The target is an XRE family transcriptional regulator from Muribaculaceae.

Target sequence: MFTYKFYVKMSKNNTLMFRITNNRKKAELALGFRISEEELTDILSGSPGQKNRQLASLVFIWQGKIESIKLDLLKDMNATQDPKEIKIFT

Starting minibinder: SPPPYPVPAAELRRDFEAWLEGQRFSPAYRRRLRRIARRRLRAHRAALRRLAAGEIDEDDPYIIRIEPDNDDPGLNAAILLLLGDRLDAFRAAQ

Computed backbone of the complex, before any changes:
């Protein structure tokens, strides 16, 4: 099952990370922000602090995009691949 | 299994091409996807070189991390293609 999450890498610099998972396999990257776990929780719950309002908007837009592509890109690789079903690259 | 790590660009390219080969896309759409993937691979490769030179740390946004022995080409293609342009938007917002 394809899933995703945002999380804070609890390293020296508390880095915002994005991870996707399919069939227990993982791929991830940093998003270039330093935030605390509490700040991320507030963002994901819809109550960002004033300094994080722009980041919260980006996260919300990104979540919506990823939800829309879950069926398009990571479907069974043997399924029919109609180009109109791949929306993430428009 | 071991955690995701900064993956060699050649490995990402091989996984992307394997995924693409299994798809029934038009030639024009394949060219579009390859153009996106090449741009992202160049950014990833450049970031890996800068990491090795001590100019950036492993948390640079252009470094893609993948679980070792990951044989899911669709997952690897997704992170390569999906996040390229969107990552630039995140960096610009800093």
């Amino acid at each position: 099952m394809f899933t995703y999450k945002f999380y804070v890498k609890m390293s020296k610099n508390n880095t915002l990370m994005f991870r996707i998972t399919n069939n227990r396999k993982k791929a991830e990257l940093a998003l270039g922000f330093r935030i605390s776990e509490e700040e991320l929780t507030d963002i994901l719950s819809g109550s960002p602090g004033q300094k994080n309002r722009q980041l919260a908007s980006l996260v919300f837009i990104w979540q919506g995009k990823i939800e829309s592509i879950k069926l398009d890109l990571l479907k069974d690789m043997n399924a029919t691949q109609d180009p109109k079903e791949i929306k993430i690259f428009t | 299994s071991p955690p995701p790590y900064p993956v060699p660009a050649a490995e990402l390219r091989r996984d992307f091409e394997a995924w693409l080969e299994g798809q029934r896309f038009s030639p024009a759409y394949r060219r579009r996807l390859r153009r996106i993937a090449r741009r992202r691979l160049r950014a990833h490769r450049a970031a890996l070189r800068r990491l090795a030179a001590g100019e950036i740390d492993e948390d640079d946004p252009y470094i893609i991390r993948i679980e070792p022995d990951n044989d899911d080409p669709g997952l690897n293609a997704a992170i390569l293609l999906l996040l390229g342009d969107r990552l630039d938007a995140f960096r610009a917002a800093q």

Every structure and every change in binding described here comes from a prediction model, so each is a plausible estimate and not a measurement.

## Mutant 1: I63F + N70W

Predicted affinity falls with I63F + N70W, written here as I63→F + N70→W. On the binder's strand, F63 only grazes target E28 and L29, as isoleucine did, and loop residue W70 rests against target K25, as asparagine did. The larger side chains find no new partners, while the binder shifts and its D59 loses a hydrogen bond to target T15. The starting design remains the running best.

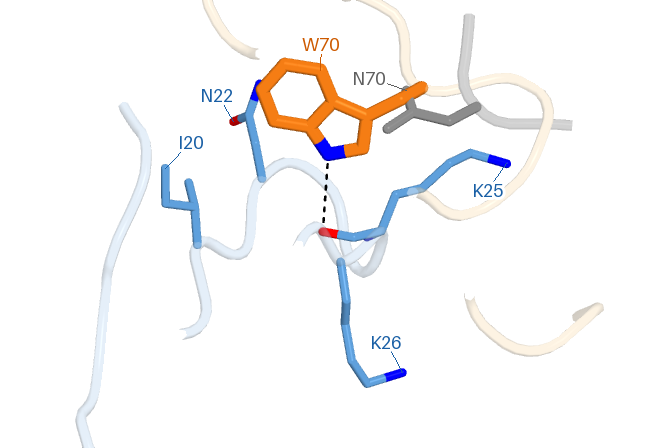
N70→W beside target I20, N22, K25 and K26, with the old side chain in gray, the new one in orange and target residues in blue. Each close-up shows one of several predicted models, with close polar atoms joined by dashes; the text follows the consensus of the predictions, so the two can differ.

## Mutant 2: F25→Y + E67→D + L82→F

The calculation strongly disfavors F25→Y + E67→D + L82→F and cannot place the binder reliably. Previously, F25 lay against target Q81 and I86, E67 formed a salt bridge with target K26, and L82, on helix 3, met target W62 and I69. A shorter acid might miss the lysine, or a rigid ring might crowd the leucine's site, but the causes cannot be separated.

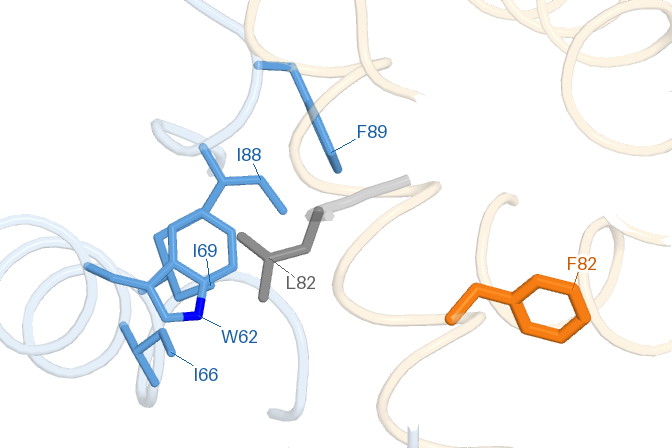
L82→F, overlaid on the earlier pose, with target W62, I66, I69, I88 and F89.

## Mutant 3: R32→T + D59→S + L82→H

With R32→T + D59→S + L82→H, predicted affinity drops sharply and no dependable complex emerges. Threonine probably cannot reach the backbone of target F89 as R32 did, and serine lacks the charge that paired D59 with target K9. Histidine also brings a polar ring to hydrophobic target W62 and I69.

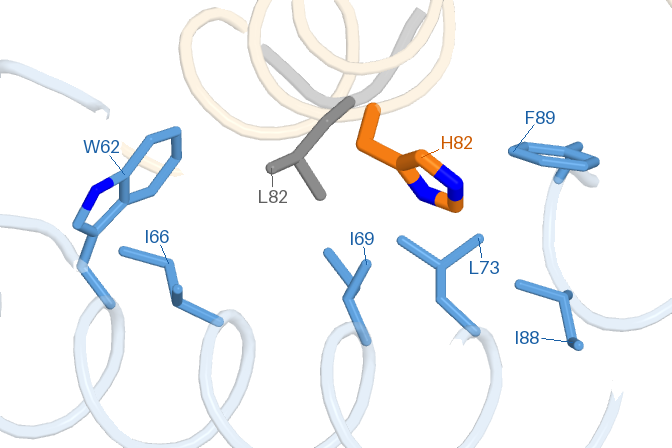
L82→H among target W62, I66, I69, L73, I88 and F89.

## Mutant 4: D57→L + L87→R

D57→L + L87→R lowers predicted affinity. Loop position 57 stays at the fringe of target N13. On helix 3, L87 had brushed target L29, A30 and L31, whereas arginine makes no lasting contact, perhaps because this nonpolar patch offers its charge no partner. The binder's D59 also loses its salt bridge to target K9.

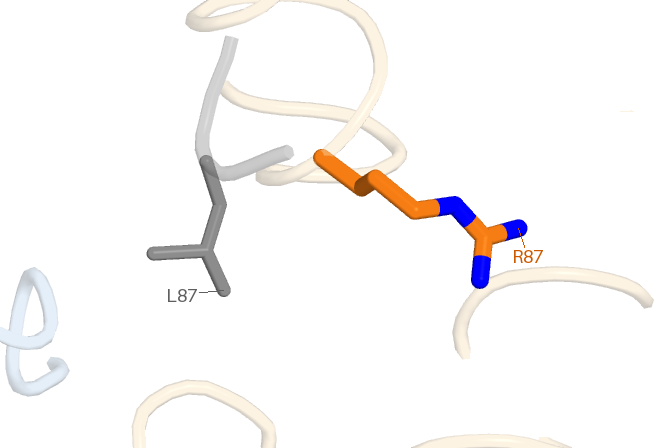
L87→R, with the old binder overlaid on the new pose and no target residue near enough to draw.

## Mutant 5: G74→I + L75→Y + Q94→Y

Predicted affinity is essentially unchanged by G74→I + L75→Y + Q94→Y. I74 hardly reaches the target. Y75 keeps the leucine's contacts with target I20, T21 and N22 and hydrogen-bonds to the backbone of target N22 and K25. At the binder's C-terminus, Y94 gives up a hydrogen bond to target G32 and leans on target F33 and L58. The gains may be offset by losses, since binder I79 leaves target F18 and L29. The starting design is kept.

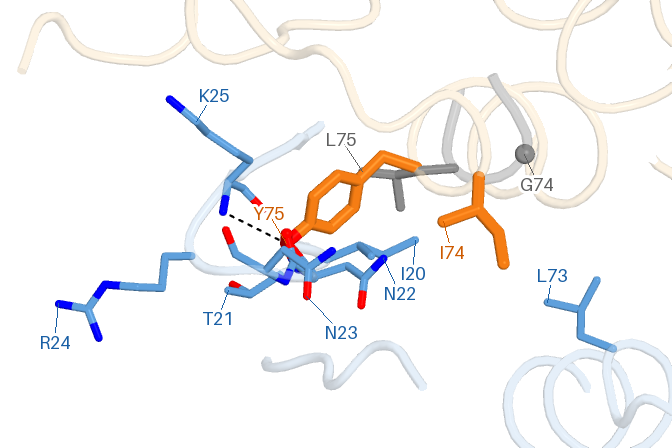
L75→Y and G74→I near target I20, T21, N22, K25 and L73.

## Mutant 6: P4→A + R32→N + I79→L

A large fall in predicted affinity follows P4→A + R32→N + I79→L, and the binding mode becomes uncertain. P4 had touched target K26 and E28, R32 had bonded to the backbone of target F89, and I79 on helix 3 had nestled among target F18, I20, A27 and L29. Leucine branches differently and may fit less well, although shortening the other two side chains could matter as much.

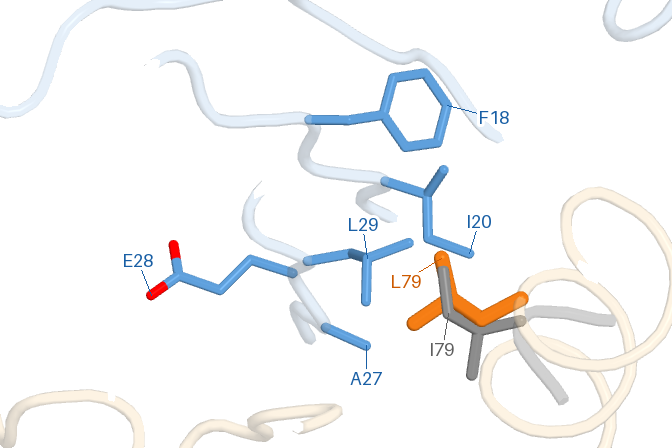
I79→L beside target F18, I20, A27, E28 and L29.

## Mutant 7: Q23→D + P61→V + I66→V

Q23→D + P61→V + I66→V is heavily disfavored by the calculation, which settles on no trustworthy arrangement. Loop residue Q23 had hydrogen-bonded to target Q81, while P61 and I66 had covered target L31 and A27. Aspartate is shorter than glutamine and negatively charged, and the valines remove a backbone restraint and a little bulk. Any of these could contribute.

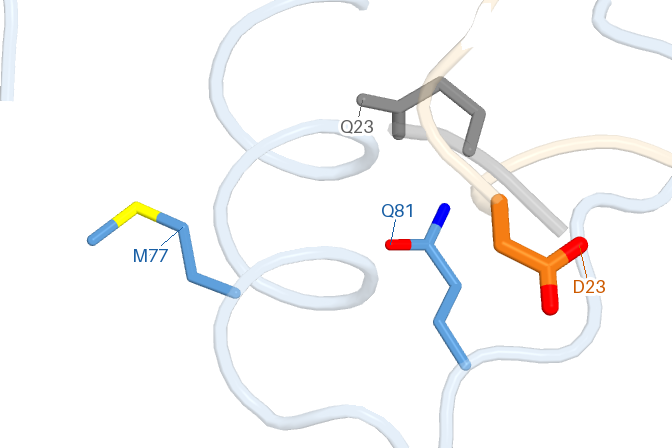
Q23→D near target M77 and Q81.

## Mutant 8: Q23→R + D60→P

Predicted affinity rises greatly with Q23→R + D60→P. R23 trades the hydrogen bond to target Q81 for a salt bridge with target D76, an acid that might have repelled the earlier aspartate. P60 skims target A30 just as D60 did, but the binder shifts, and its Y62 and I63 now make backbone hydrogen bonds with that alanine. Proline may stiffen the loop leading into the strand and so help it pair with the target. Both substitutions are carried forward in the new running best.

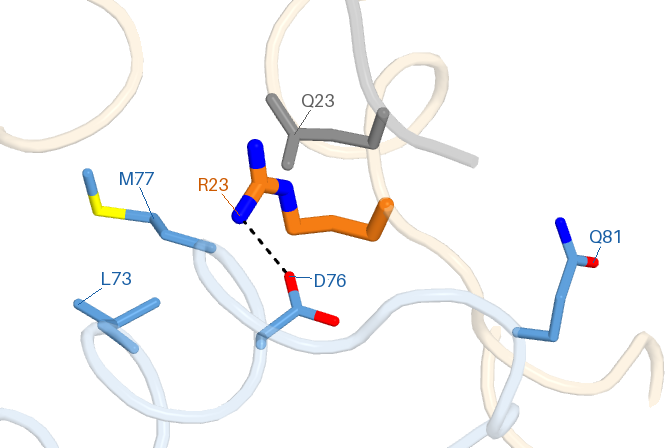
Q23→R with target L73, D76, M77 and Q81.

## Mutant 9: R23→Q + L80→F

For R23→Q + L80→F, predicted affinity decreases steeply. Glutamine gives up the salt bridge and scarcely meets target D76. In the running best, L80 on helix 3 sits against target F18, I20, A27 and E28, but phenylalanine contacts target L29 instead, and binder L83 also loses target F18. The ring may be too bulky for the leucine's place.

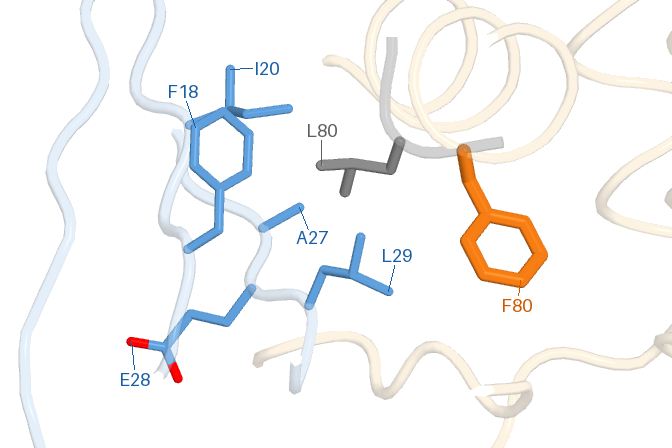
L80→F among target F18, I20, A27, E28 and L29.

## Mutant 10: L33→E + I79→D

L33→E + I79→D sharply reduces predicted affinity and leaves the binder's position unresolved. L33 on helix 2 had covered target F89, and I79 had covered target F2 and I20. Both substitutions put an acid against hydrophobic side chains, where shedding water would probably cost more than any contact repays.

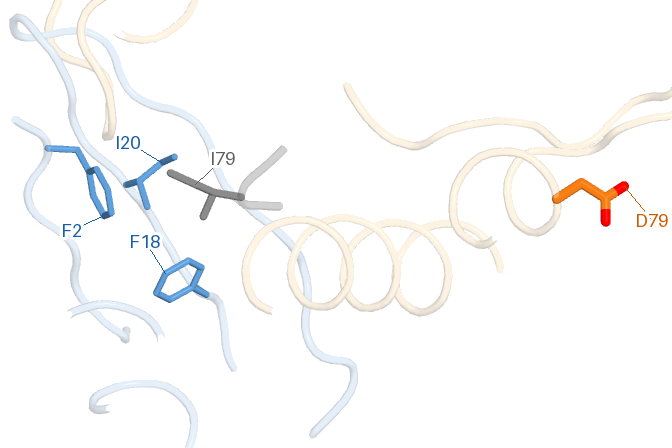
I79→D, overlaid on the earlier pose, with target F2, F18 and I20.

## Mutant 11: N76→M + L82→I + R91→A

The calculation favors N76→M + L82→I + R91→A, all on helix 3. N76 touched only target A27, whereas the longer, flexible methionine also reaches target I20 and N22. I82 keeps the leucine's contact with target F89, and A91 gives up the arginine's contacts with target G32 and F33. Added hydrophobic coverage at position 76 is a plausible reason for the gain, though it is not tested alone. This mutant becomes the running best, with all three substitutions.

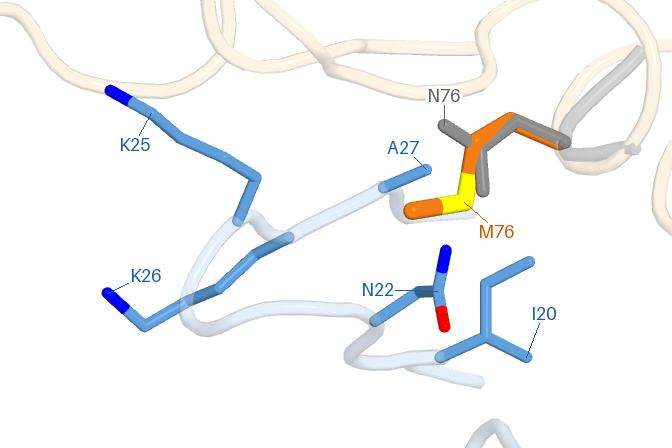
N76→M beside target I20, N22, K25, K26 and A27.

## Mutant 12: L33→R + E67→A

Predicted affinity plunges with L33→R + E67→A, and the model finds no convincing way to dock the binder. A positive charge at position 33 fares as poorly as the negative one did, suggesting that target F89 needs a nonpolar neighbor. However, alanine also removes the E67 side chain, which lay along target K25 and K26 and hydrogen-bonded to the latter's backbone.

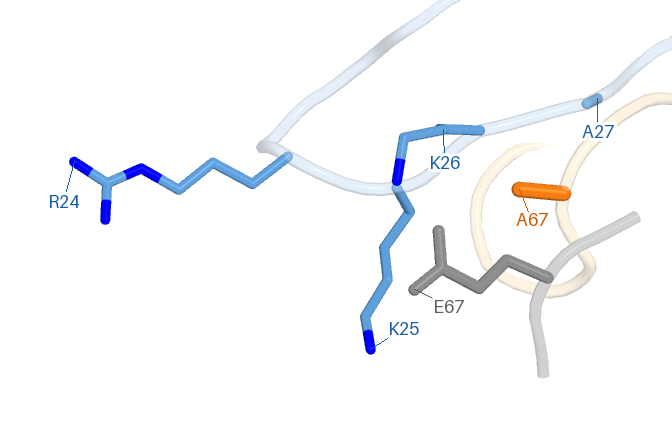
E67→A, overlaid on the earlier pose, with target R24, K25, K26 and A27.

## Mutant 13: R23→Q + I56→A

R23→Q + I56→A brings a decrease in predicted affinity. The salt bridge to target D76 disappears, as does the contact between loop residue I56 and target K12. The binder shifts, and its M76 parts from target I20. Both mutants that restore Q23 lose ground, which supports a role for the arginine, although each carries another substitution.

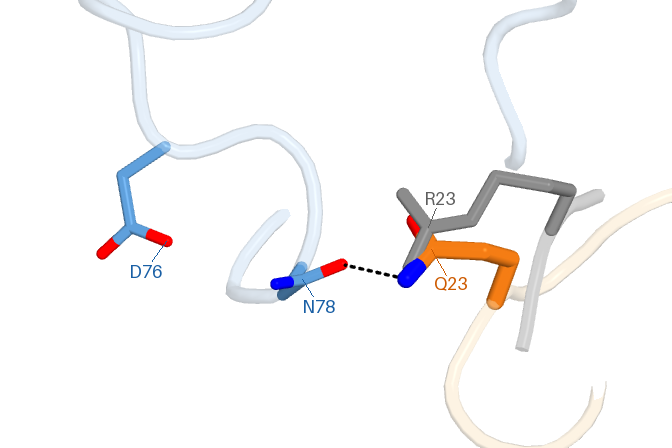
R23→Q near target D76 and N78.

## Mutant 14: R65→H + R86→Y

Predicted affinity declines with R65→H + R86→Y. The arginines sat near like charges, R65 by target K9 and R86 by target K65, so replacing them might seem helpful. H65 preserves the backbone pairing with target E28, and Y86 lies against target I61, W62 and K65. Yet the hydrogen bond from position 86 to the backbone of target T90 is gone, along with bonds from binder D57 and D71 to target N13 and N23. These losses may outweigh the relief from repulsion.

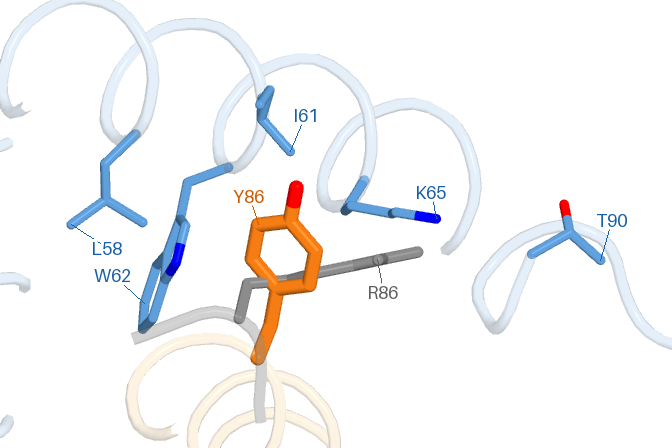
R86→Y with target L58, I61, W62, K65 and T90.

## Mutant 15: E58→D + R65→Y + E67→S

E58→D + R65→Y + E67→S is disfavored by the calculation. Loop residue D58 gains a hydrogen bond to target N13, while binder D57 loses its own. Y65 adds contact with target M17 and E28, and S67 keeps the hydrogen bonds to target K26 but no longer lies along it. Binder I66 and F90 lose touch with target A27 and Q54. These mixed changes do not clearly explain the outcome.

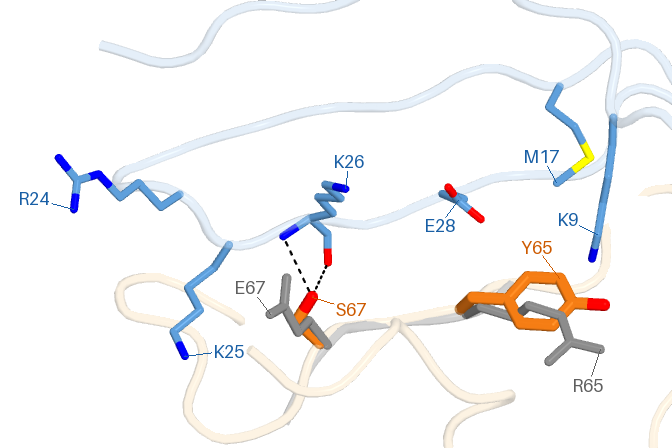
E67→S and R65→Y near target K9, M17, K25, K26 and E28.

## Mutant 16: P60→M + L80→N

With P60→M + L80→N, predicted affinity falls. Position 60 remains marginal to target A30, though any stiffening from proline is lost. N80 only brushes target I20, A27 and L29 and abandons target F18. Taken with the phenylalanine mutant, this suggests that the site suits a medium-sized aliphatic side chain better than a polar or aromatic one.

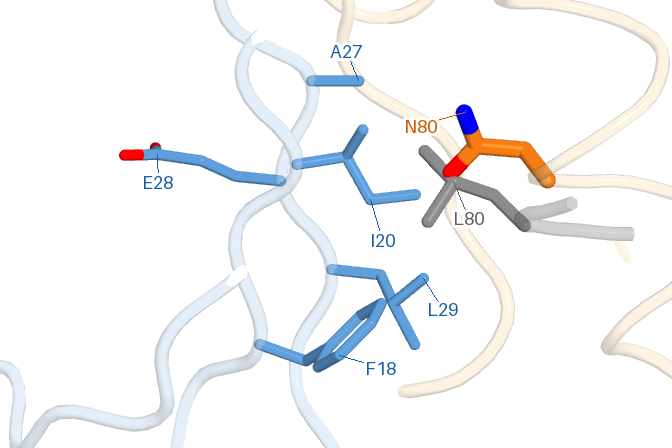
L80→N beside target F18, I20, A27, E28 and L29.

## Mutant 17: D57→E + I79→T + L87→I

D57→E + I79→T + L87→I decreases predicted affinity. E57 exchanges a hydrogen bond to target N13 for a salt bridge with target R34. T79 still meets target F2 and I20, but with less nonpolar surface. I87 keeps target L31 and W62 and loses target L58, perhaps because branching near the backbone shortens its reach. The new salt bridge apparently does not make up for the losses.

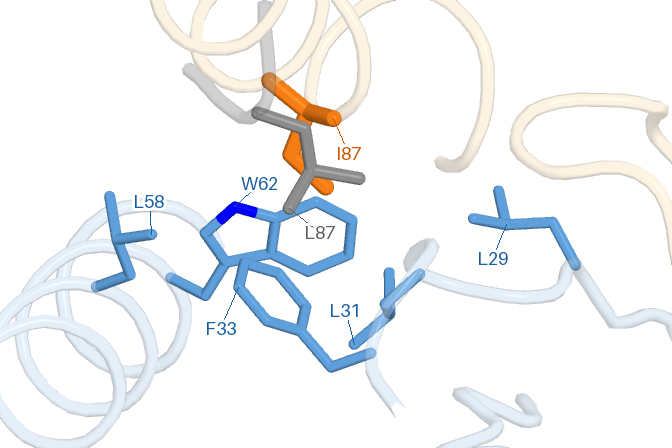
L87→I among target L29, L31, F33, L58 and W62.

## Mutant 18: A78→E + L83→A

A steep drop in predicted affinity accompanies A78→E + L83→A, both on helix 3. L83 had filled the space beside target F18, W62 and I66, while alanine touches only target L29, probably leaving a cavity. Position 78, formerly at the edge of target F89, now sets a charged side chain against target F2. The binder shifts, and its F25 and M76 lose target I86 and I20.

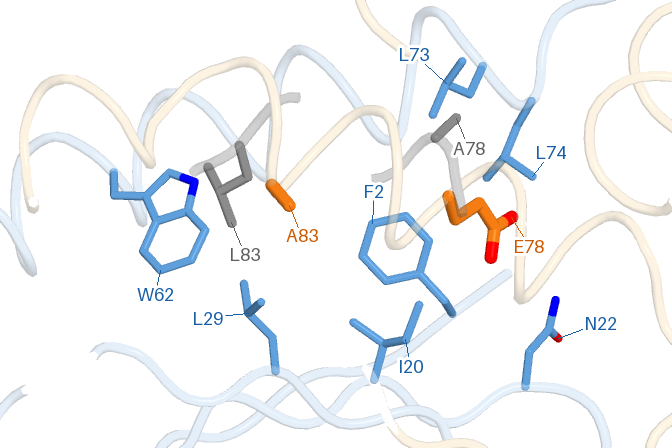
L83→A and A78→E with target F2, I20, L29, W62 and L73.

## Mutant 19: R24→Y + F90→I

Predicted affinity is much lower for R24→Y + F90→I. Loop residue R24 had rested on target A79, and tyrosine finds no stable partner. F90, late in helix 3, had covered target Q54 and L58, while the smaller isoleucine meets target I61 instead. The binder moves and its I82 leaves target F89, so the ring may have helped hold the helix in place.

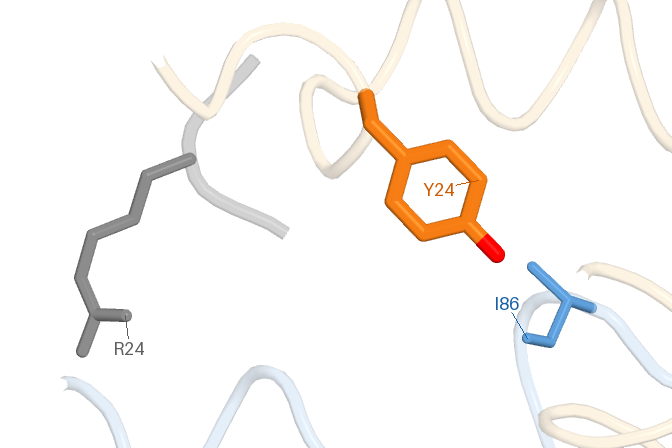
R24→Y, with the old binder overlaid on the new pose, near target I86.

## What the predictions favor

The best design overall is mutant 11, which carries Q23→R + D60→P + N76→M + L82→I + R91→A. Its modelled interface is confident, and its predicted affinity is far above that of the starting design.

Final sequence: SPPPYPVPAAELRRDFEAWLEGRRFSPAYRRRLRRIARRRLRAHRAALRRLAAGEIDEDPPYIIRIEPDNDDPGLMAAILLILGDRLDAFAAAQ

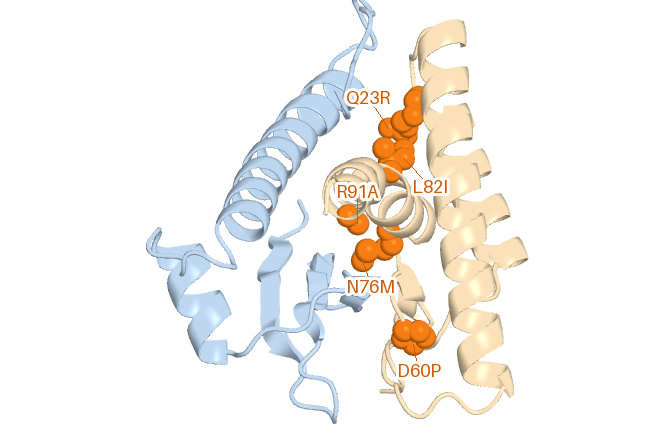
The final complex, with the target in pale blue, the binder in pale orange and side chains that differ from the start as orange spheres.

Because every mutant combines substitutions, the preferences of single positions are inferences. The predictions favor a hydrophobic face on binder helix 3: methionine at 76 over target I20 and A27, and aliphatic side chains at 79, 80, 83 and 87 against target F2, F18, I20, L31 and W62. They also favor an aromatic ring at binder position 90 over target L58, and leucine at 33 and isoleucine at 82 around target F89.

Beside this core, the calculation favors a binder strand that pairs with the backbone of target K26, E28 and A30, preceded by proline at 60. At the rim, it prefers binder R23 opposite target D76, D59 opposite target K9, and E67 along target K25 and K26, with R32 and R86 reaching the backbone of target F89 and T90.

The changes to avoid, by these predictions, are charged or polar groups on the hydrophobic face, rings at binder positions 80 and 82, and smaller side chains at 83 and 90. Removing an apparent charge repulsion or adding a peripheral salt bridge does not ensure higher predicted affinity when existing contacts are lost with it.